A tryptophan sits in a loop at one edge of the binding site on this VRR-NUC domain-containing protein, between a short strand and a helix with exposed leucines and alanines. The binder is a helical miniprotein of 84 residues. Every structure, outcome and effect on binding described here is predicted by computation, not measured.

Target sequence: MTRMSESELREYRRRHPHLFPEPPAPAPAPAPSAGLPASATNGYASEADFQDAVVRALVERGWTVWQMYRGSQRGGSVWATKGIPDLFAFRAPGLLLWLELKQPGNRPSPAQLERHEELRRAGLPITVAWTLEQVLLAARALSLLVPDEVSP

Starting binder: MSRKENIIDLFDEIMEFLESALGSEEYEDDFETAYDILDNIINAFGFSDDQSDFLKKKLRSAMKYGNFEDAREALREYLEEEAQ

Computed backbone of the complex, before any changes:
């Protein structure tokens, strides 16, 4: 029923790397911002600070948020699946959202991209976000899809 | 608001977000987030594969040509057709 051609999908693939496996040509990494605030565009000094703010904002809006942990100590302290997204958020009635958080200038690792593809193939919501505004838009989008049961 | 109106409003908000980011060096990151959000909605609410391909193609066209209004109208027409 779609009207668009397969050749437009080929061009689209080049422009949207998160939708396709690792491209052959590496994109240049932006210079690290170690000597500057982590990003003026999202307002947080570190990914950890960004994540803390995201968790607080989601909890304030009725979400339960699990922060994924892995034991990364030398000597193999705990098992963790590599690349698990940073947060798993959920709320009634059965809404869920996986979130991968990045400071601006950073992108998901290959392991993280593999996890994201697994989630998408299973039909589970996964969003990569660089700002709190993006996170809140993603969460609001899912909340708006719940039927409106408000009775005056 | 009805569920249909909420979806239309959300799609409009996504298009406005992308339109405001057009031309920035972060635009592709913003588009990736918008695409993720759209994909989450499509999967959650049972659009057919053909409908989802159509909407995603309209979103990609908006990115390439800046015709965000066409994408908004495509969704609105689709949801009005759903009544029948």
């Amino acid at each position: 029923m779609t009207r668009m051609s397969e050749s437009e999908l080929r061009e689209y693939r080049r422009r949207h790397p998160h939708l396709f496996p690792e491209p052959p040509a590496p994109a240049p990494a932006p210079a690290p911002s170690a000597g500057l605030p982590a990003s003026a565009t999202n307002g947080y000094a570190s990914e950890a600070d960004f994540q803390d703010a995201v968790v607080r904002a989601l909890v304030e809006r009725g979400w339960t948020v699990w922060q994924m942990y892995r034991g990364s100590q030398r000597g193999g302290s705990v098992w963790a699946t590599k690349g698990i997204p940073d947060l798993f958020a959920f709320r009634a009635p059965g809404l869920l959202l996986w979130l991968e958080l990045k400071q601006p200038g950073n992108r998901p690792s290959p392991a993280q991209l593999e996890r994201h593809e697994e989630l998408r193939r299973a039909g589970l919501p996964i969003t990569v976000a660089w700002t709190l505004e993006q996170v809140l838009l993603a969460a609001r989008a899912l909340s708006l899809l719940v039927p409106d049961e408000v009775s005056p | 608001m009805s569920r249909k109106e909420n979806i239309i409003d959300l799609f409009d908000e996504i298009m406005e977000f992308l339109e405001s980011a057009l031309g920035s060096e972060e635009y592709e990151d913003d588009f990736e987030t918008a695409y993720d959000i759209l994909d989450n909605i499509i999967n959650a609410f049972g659009f057919s594969d053909d409908q989802s391909d159509f909407l995603k193609k309209k979103l990609r066209s908006a990115m390439k040509y800046g015709n965000f209004e066409d994408a908004r109208e495509a969704l609105r027409e689709y949801l009005e057709e759903e009544a029948q």

Each trial edits the binder and is compared with the template, the best design up to that point.

## Trial 1: Phe31Asn and Ile37Leu

Both edits lie in helix 2, where Phe31 grazes target Tyr12 and Ile37 rests against target Leu137 and Ala138. The variant ranks worse and is set aside. It cannot be placed reliably on the target, and either the lost aromatic ring or the altered branching could be responsible.

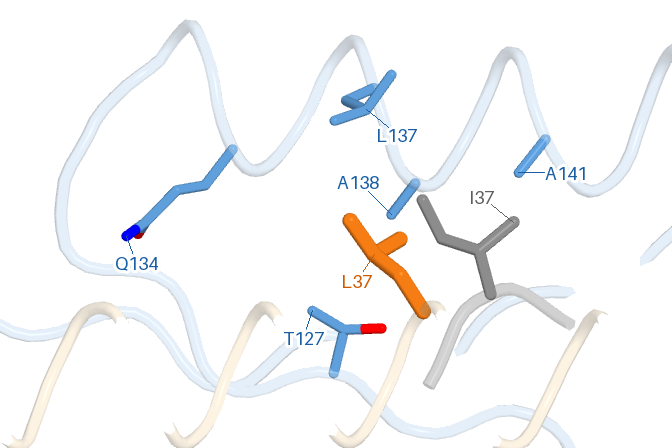
Ile37Leu near target Leu137 and Ala138, with the old side chain gray, the new one orange and target residues blue. The close-ups each come from a single predicted structure, whose polar contacts are dashed; only those that persist from model to model count as bonds in the text.

## Trial 2: Ile37Tyr

The same isoleucine, lying against target Leu137 and Ala138, is now edited alone. The result is inferior by the score, so Ile37 stays. No dependable binding geometry emerges, plausibly because the ring is too bulky for this spot.

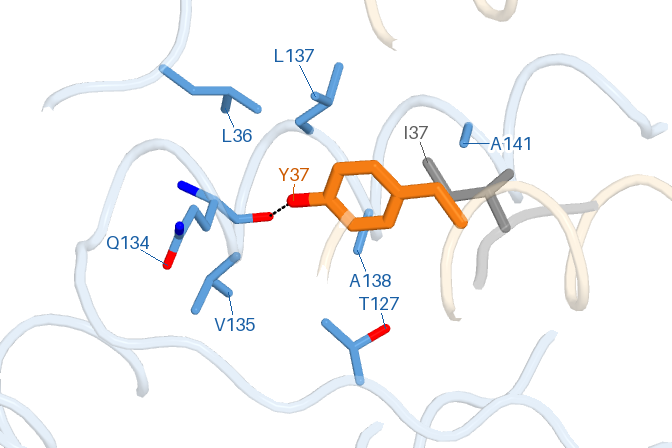
Ile37Tyr with target Gln134, Leu137, Ala138 and Ala141.

## Trial 3: Thr33Gln and Lys57Val

Thr33 in helix 2 hydrogen-bonds to the backbone of target Val128 and leans on target Gln134; Lys57 in helix 3 has no lasting contact. The pair ranks worse and is dropped. The complex is uncertain. Glutamine may be too long to preserve the backbone bond, although its effect is not isolated.

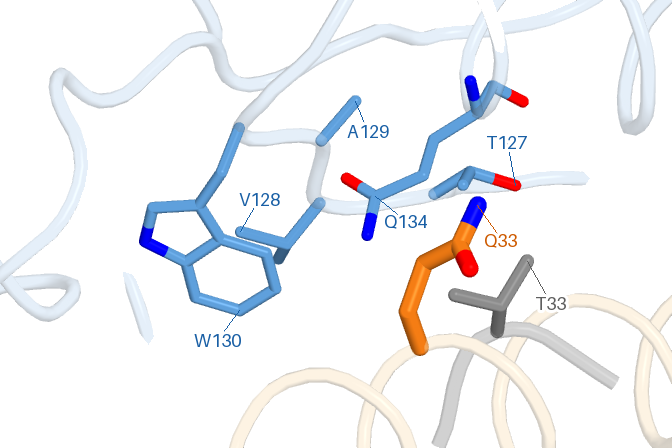
Thr33Gln beside target Val128, Trp130 and Gln134.

## Trial 4: Tyr35Leu

Tyr35 in helix 2 lies against target Leu19. With leucine the design ranks about level, and the template is kept. The binder moves and the contact disappears, which suggests that it contributes little.

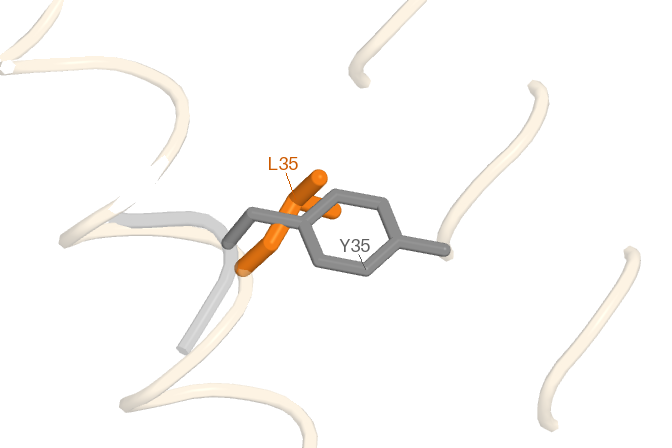
Tyr35Leu, with the old binder overlaid on the new pose and no target residue near enough to draw.

## Trial 5: Asn6Arg and Asp39Asn

Asn6 in helix 1 touches target Leu144 and hydrogen-bonds to its backbone, while Asp39 in helix 2 brushes target Arg120. This variant is superior by the score and becomes the template. Arg6 still lies along Leu144 and reaches target Asp148 for a salt bridge, which may explain the gain, though Asn39 could contribute despite making no regular contact. As the binder resettles, its Glu13 leaves target Leu137.

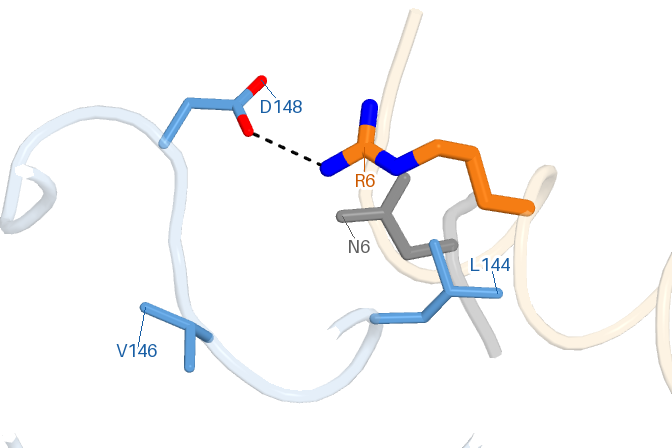
Asn6Arg with target Leu144, Val146 and Asp148.

## Trial 6: Asp9Glu, Asp29Tyr and Phe54Tyr

Asp29 in helix 2 forms a salt bridge with target Arg107 and touches target Trp130. Asp9 (helix 1) and Phe54 (helix 3) have no consistent partners. The design ranks better, and all three edits are carried forward. In a shifted pose, Tyr29 lies against target Pro104 and Trp130 and hydrogen-bonds to the Gly105 backbone, while binder Glu28 picks up a salt bridge to Arg107. Glu9 and Tyr54 remain unengaged, so ring packing is the likeliest cause.

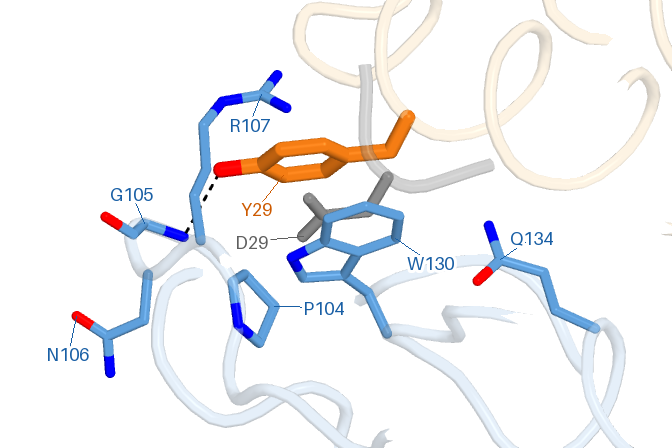
Asp29Tyr near target Pro104, Gly105, Arg107 and Trp130, with the old binder overlaid on the new pose.

## Trial 7: Tyr29Val

This edit replaces the tyrosine that meets target Pro104, Gly105 and Trp130. It ranks worse, and Tyr29 is retained. The binder moves, Val29 only skims target Gly35, and the Glu28 salt bridge is lost. Valine apparently lacks the reach and flat surface that suit these loops.

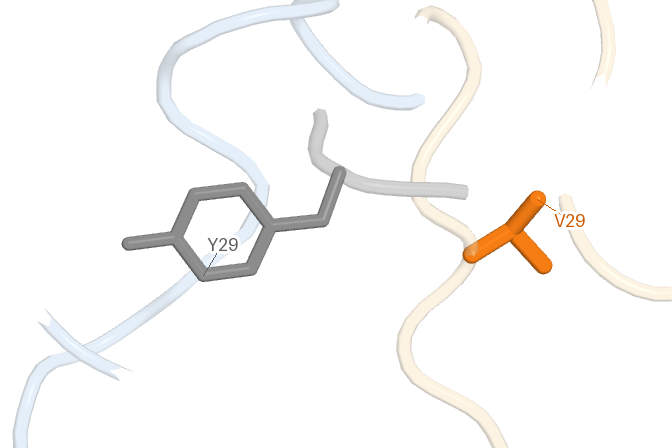
Tyr29Val, with the old binder overlaid on the new pose and no target residue within drawing range.

## Trial 8: Glu26Asp and Ile37Ser

Glu26, in a binder loop, has no stable contact; Ile37 covers target Leu137 and Ala138. By the score the variant is far inferior, and it is discarded. No trustworthy pose is found. Serine probably leaves the hydrophobic patch poorly covered, but Asp26 may share the blame.

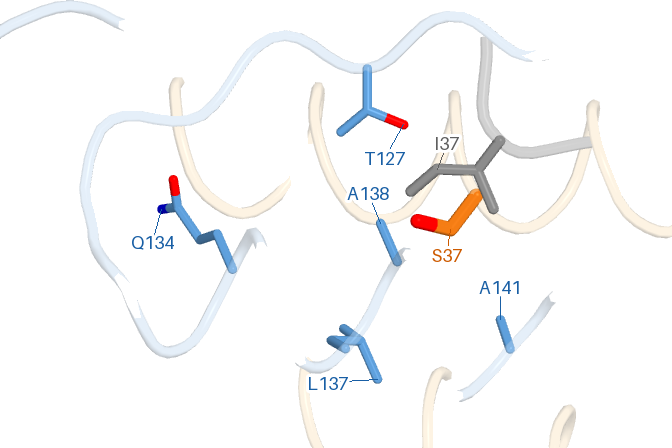
Ile37Ser facing target Leu137, Ala138 and Ala141.

## Trial 9: Ala74Glu

Ala74 in helix 4 does not engage the target. The edit ranks better and joins the template. Glu74 makes no contact either, but the binder adjusts: Arg6 gains target Pro147, Phe17 gains target Leu137, and binder Arg3 loses target Leu145. The contacts do not explain how this edit acts.

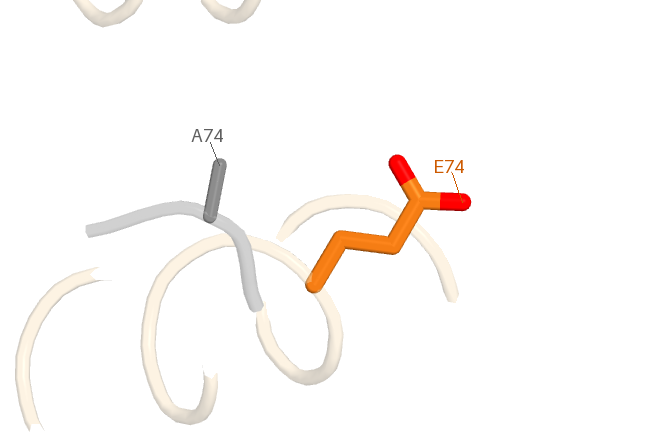
Ala74Glu, with the old binder overlaid on the new pose and no target residue close enough to show.

## Trial 10: Thr33Ser and Tyr78Phe

Thr33 now hydrogen-bonds to both the target's Val128 backbone and Gln134, which it also leans on. Tyr78 in helix 4 has no regular partner. The pair is superior by the score and is adopted. Ser33 keeps the backbone bond and the packing but loses the bond to Gln134, and Phe78 stays uninvolved. A small hydroxyl side chain seems sufficient here, though the source of the gain is unclear.

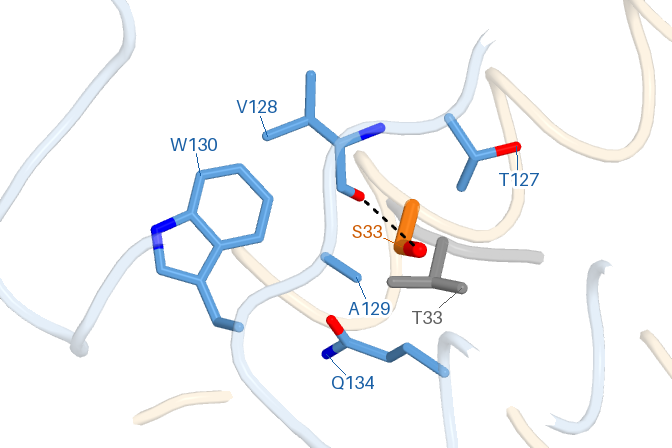
Thr33Ser beside target Val128 and Gln134.

## Trial 11: Glu9Gln and Leu10Thr

In helix 1, Glu9 by now forms a salt bridge with target Arg140, and Leu10 contacts target Ala141 and Leu144. The variant ranks better, so both edits are kept. Gln9 gives up the bridge and settles against Leu144, while Thr10 retains Ala141. The smaller residue may let the helix seat differently, but the edits cannot be separated.

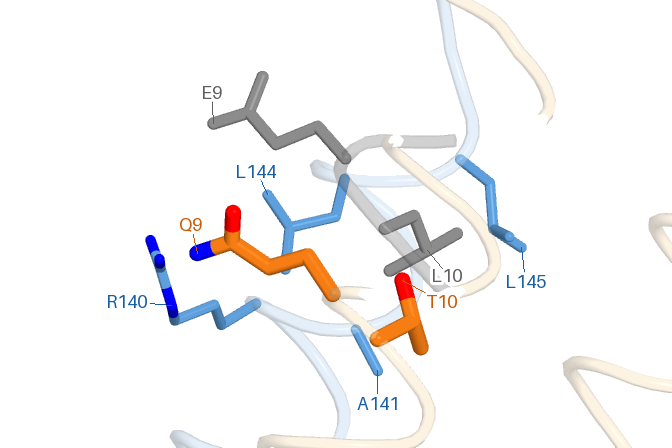
Leu10Thr and Glu9Gln with target Arg140, Ala141, Leu144 and Leu145.

## Trial 12: Glu26Asp, Asp36Val and Lys64Val

Asp36 in helix 2 pairs with target Arg120, touches Thr127 and hydrogen-bonds to the Val128 backbone. Glu26 in the loop just reaches target Thr41 and Pro104, and Lys64 in helix 3 grazes target Ala25. The variant ranks far worse and is rejected. Its placement is unreliable. Valine can supply neither of the aspartate's polar interactions, making it the leading suspect, although Glu26Asp also accompanied the large drop in trial 8.

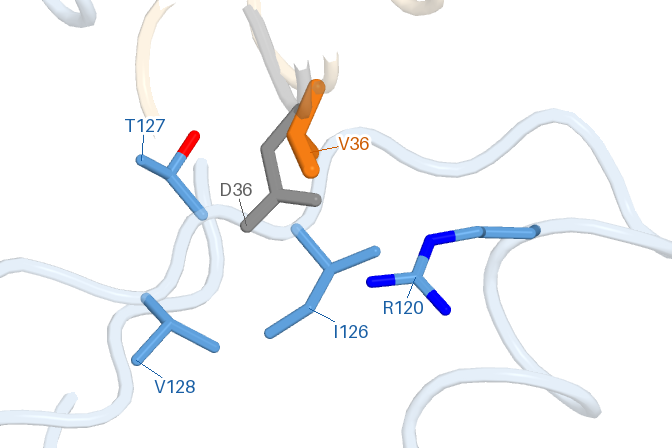
Asp36Val near target Arg120, Thr127 and Val128, with the variant overlaid on the earlier design's pose.

## Trial 13: Ser24Ile and Ile37Met

Ser24 is a loop residue without lasting contacts, and Ile37 sits on target Leu137 and Ala138. This combination is far inferior by the score, leaving the template unchanged. Met37 touches the same residues and Ile24 finds no partner, yet the binder adopts a different pose. Flexible methionine may position the helix less well, or Ile24 may disturb the loop.

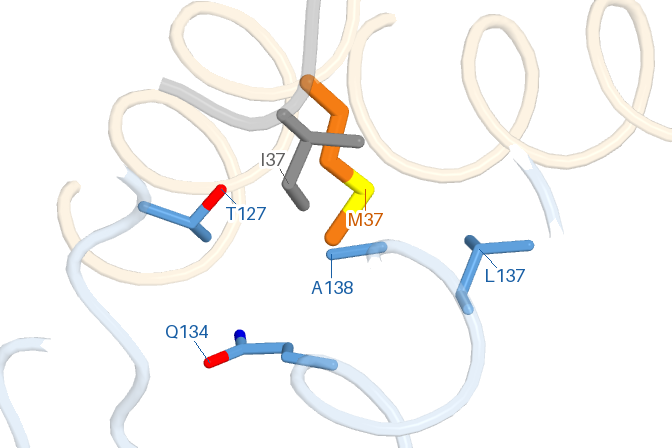
Ile37Met near target Leu137 and Ala138, with the old binder overlaid on the new pose.

## Trial 14: Ser33Gln and Asn40Arg

Ser33 bonds to the target's Val128 backbone and touches Gln134. Farther along helix 2, Asn40 lies against target Pro125 and hydrogen-bonds to Thr127 and the Ile126 backbone. The pair ranks far worse and is not kept. No credible complex is predicted. Both replacements are longer and probably crowd the target strand.

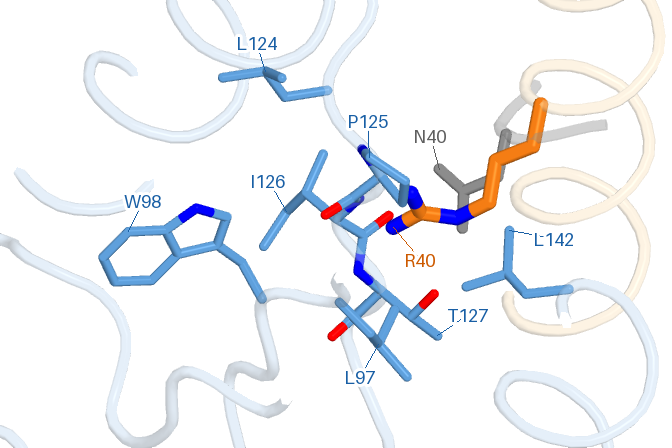
Asn40Arg near target Pro125, Ile126 and Thr127, with the variant overlaid on the earlier design's pose.

## Trial 15: Phe45Leu

Phe45 in helix 2 rests on target Leu145. Leucine is superior by the score and enters the template. It preserves that contact, and as the binder shifts, Thr10 gains target Leu144 and Leu145 while Arg6 loses a bond to the Leu145 backbone. The smaller side chain may make room for helix 1.

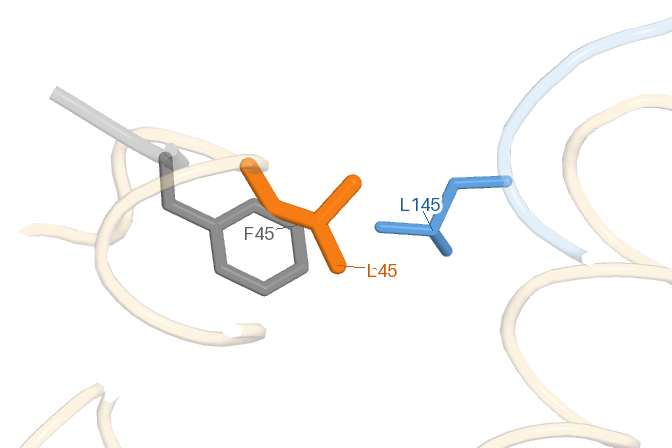
Phe45Leu against target Leu145.

## Trial 16: Asp30Glu and Asp53Tyr

Asp30 in helix 2 hydrogen-bonds to target Gln134, and Asp53 in helix 3 touches target Thr2. The design ranks far worse, and both aspartates stay. Glu30 merely brushes Gln134, Tyr53 has no stable partner, and the displaced binder loses the contact between Thr10 and target Leu145. Glutamate may be too long for the hydrogen bond, though Tyr53 could also matter.

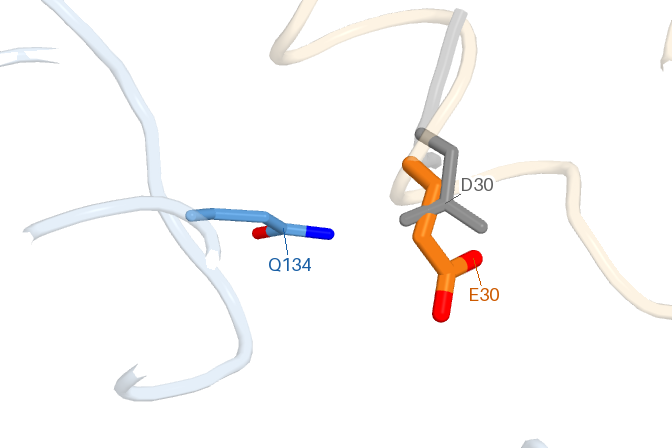
Asp30Glu beside target Gln134.

## Trial 17: Ile37Val and Tyr65Lys

Ile37 contacts target Leu137 and Ala138, whereas Tyr65 in helix 3 has no persistent contact. The score is essentially unchanged, and the template stands. Val37 keeps both contacts, and Lys65 skims target His16. Valine shares isoleucine's branching at the beta carbon, which may be the shape this patch accepts.

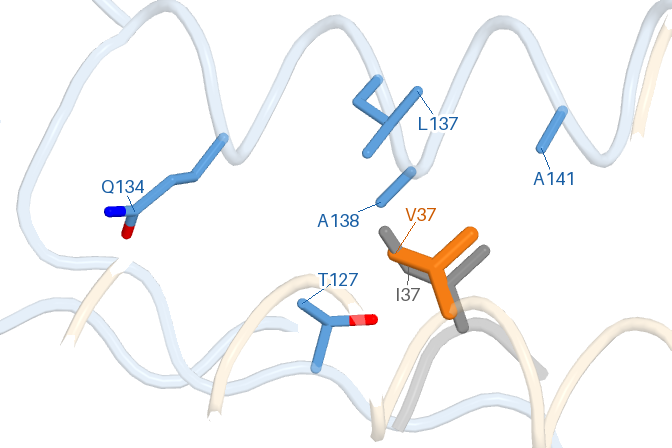
Ile37Val with target Leu137, Ala138 and Ala141.

## What the target asks of a binder

The best design comes from trial 15. It ranks far better than the start, and its interface is predicted with confidence. It carries Asn6Arg, Asp9Gln, Leu10Thr, Asp29Tyr, Thr33Ser, Asp39Asn, Phe45Leu, Phe54Tyr, Ala74Glu and Tyr78Phe.

Final binder: MSRKERIIQTFDEIMEFLESALGSEEYEYDFESAYDILNNIINALGFSDDQSDYLKKKLRSAMKYGNFEDAREELREFLEEEAQ

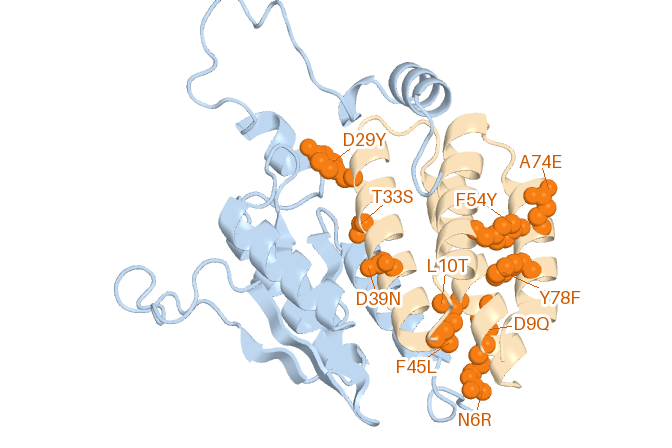
The final complex, with the target pale blue, the binder pale orange and side chains that differ from the start as orange spheres.

The predictions favor a binder whose helix 2 offers short polar side chains to the target strand and nearby residues: Ser33 and Asp36 to the Val128 backbone, Asp36 also to Arg120, Asn40 to Ile126 and Thr127, and Asp30 to Gln134. At one end, they favor tyrosine at position 29, against target Pro104 and Trp130, with binder Glu32 pairing with target Arg107.

On the target helix they favor compact hydrophobic residues: isoleucine or valine at 37 over Leu137 and Ala138, with binder Ile41 and Leu45 covering target Leu145. From helix 1, Arg6, Gln9 and Thr10 gather around target Leu144, and Glu13 pairs with target Arg140.

The clearest things to avoid are tyrosine at 37 and valine at 29. The predictions also disfavor leucine, methionine or serine at 37, longer side chains at 30, 33 and 40, and loss of the acid at 36, though that evidence comes only from combined edits.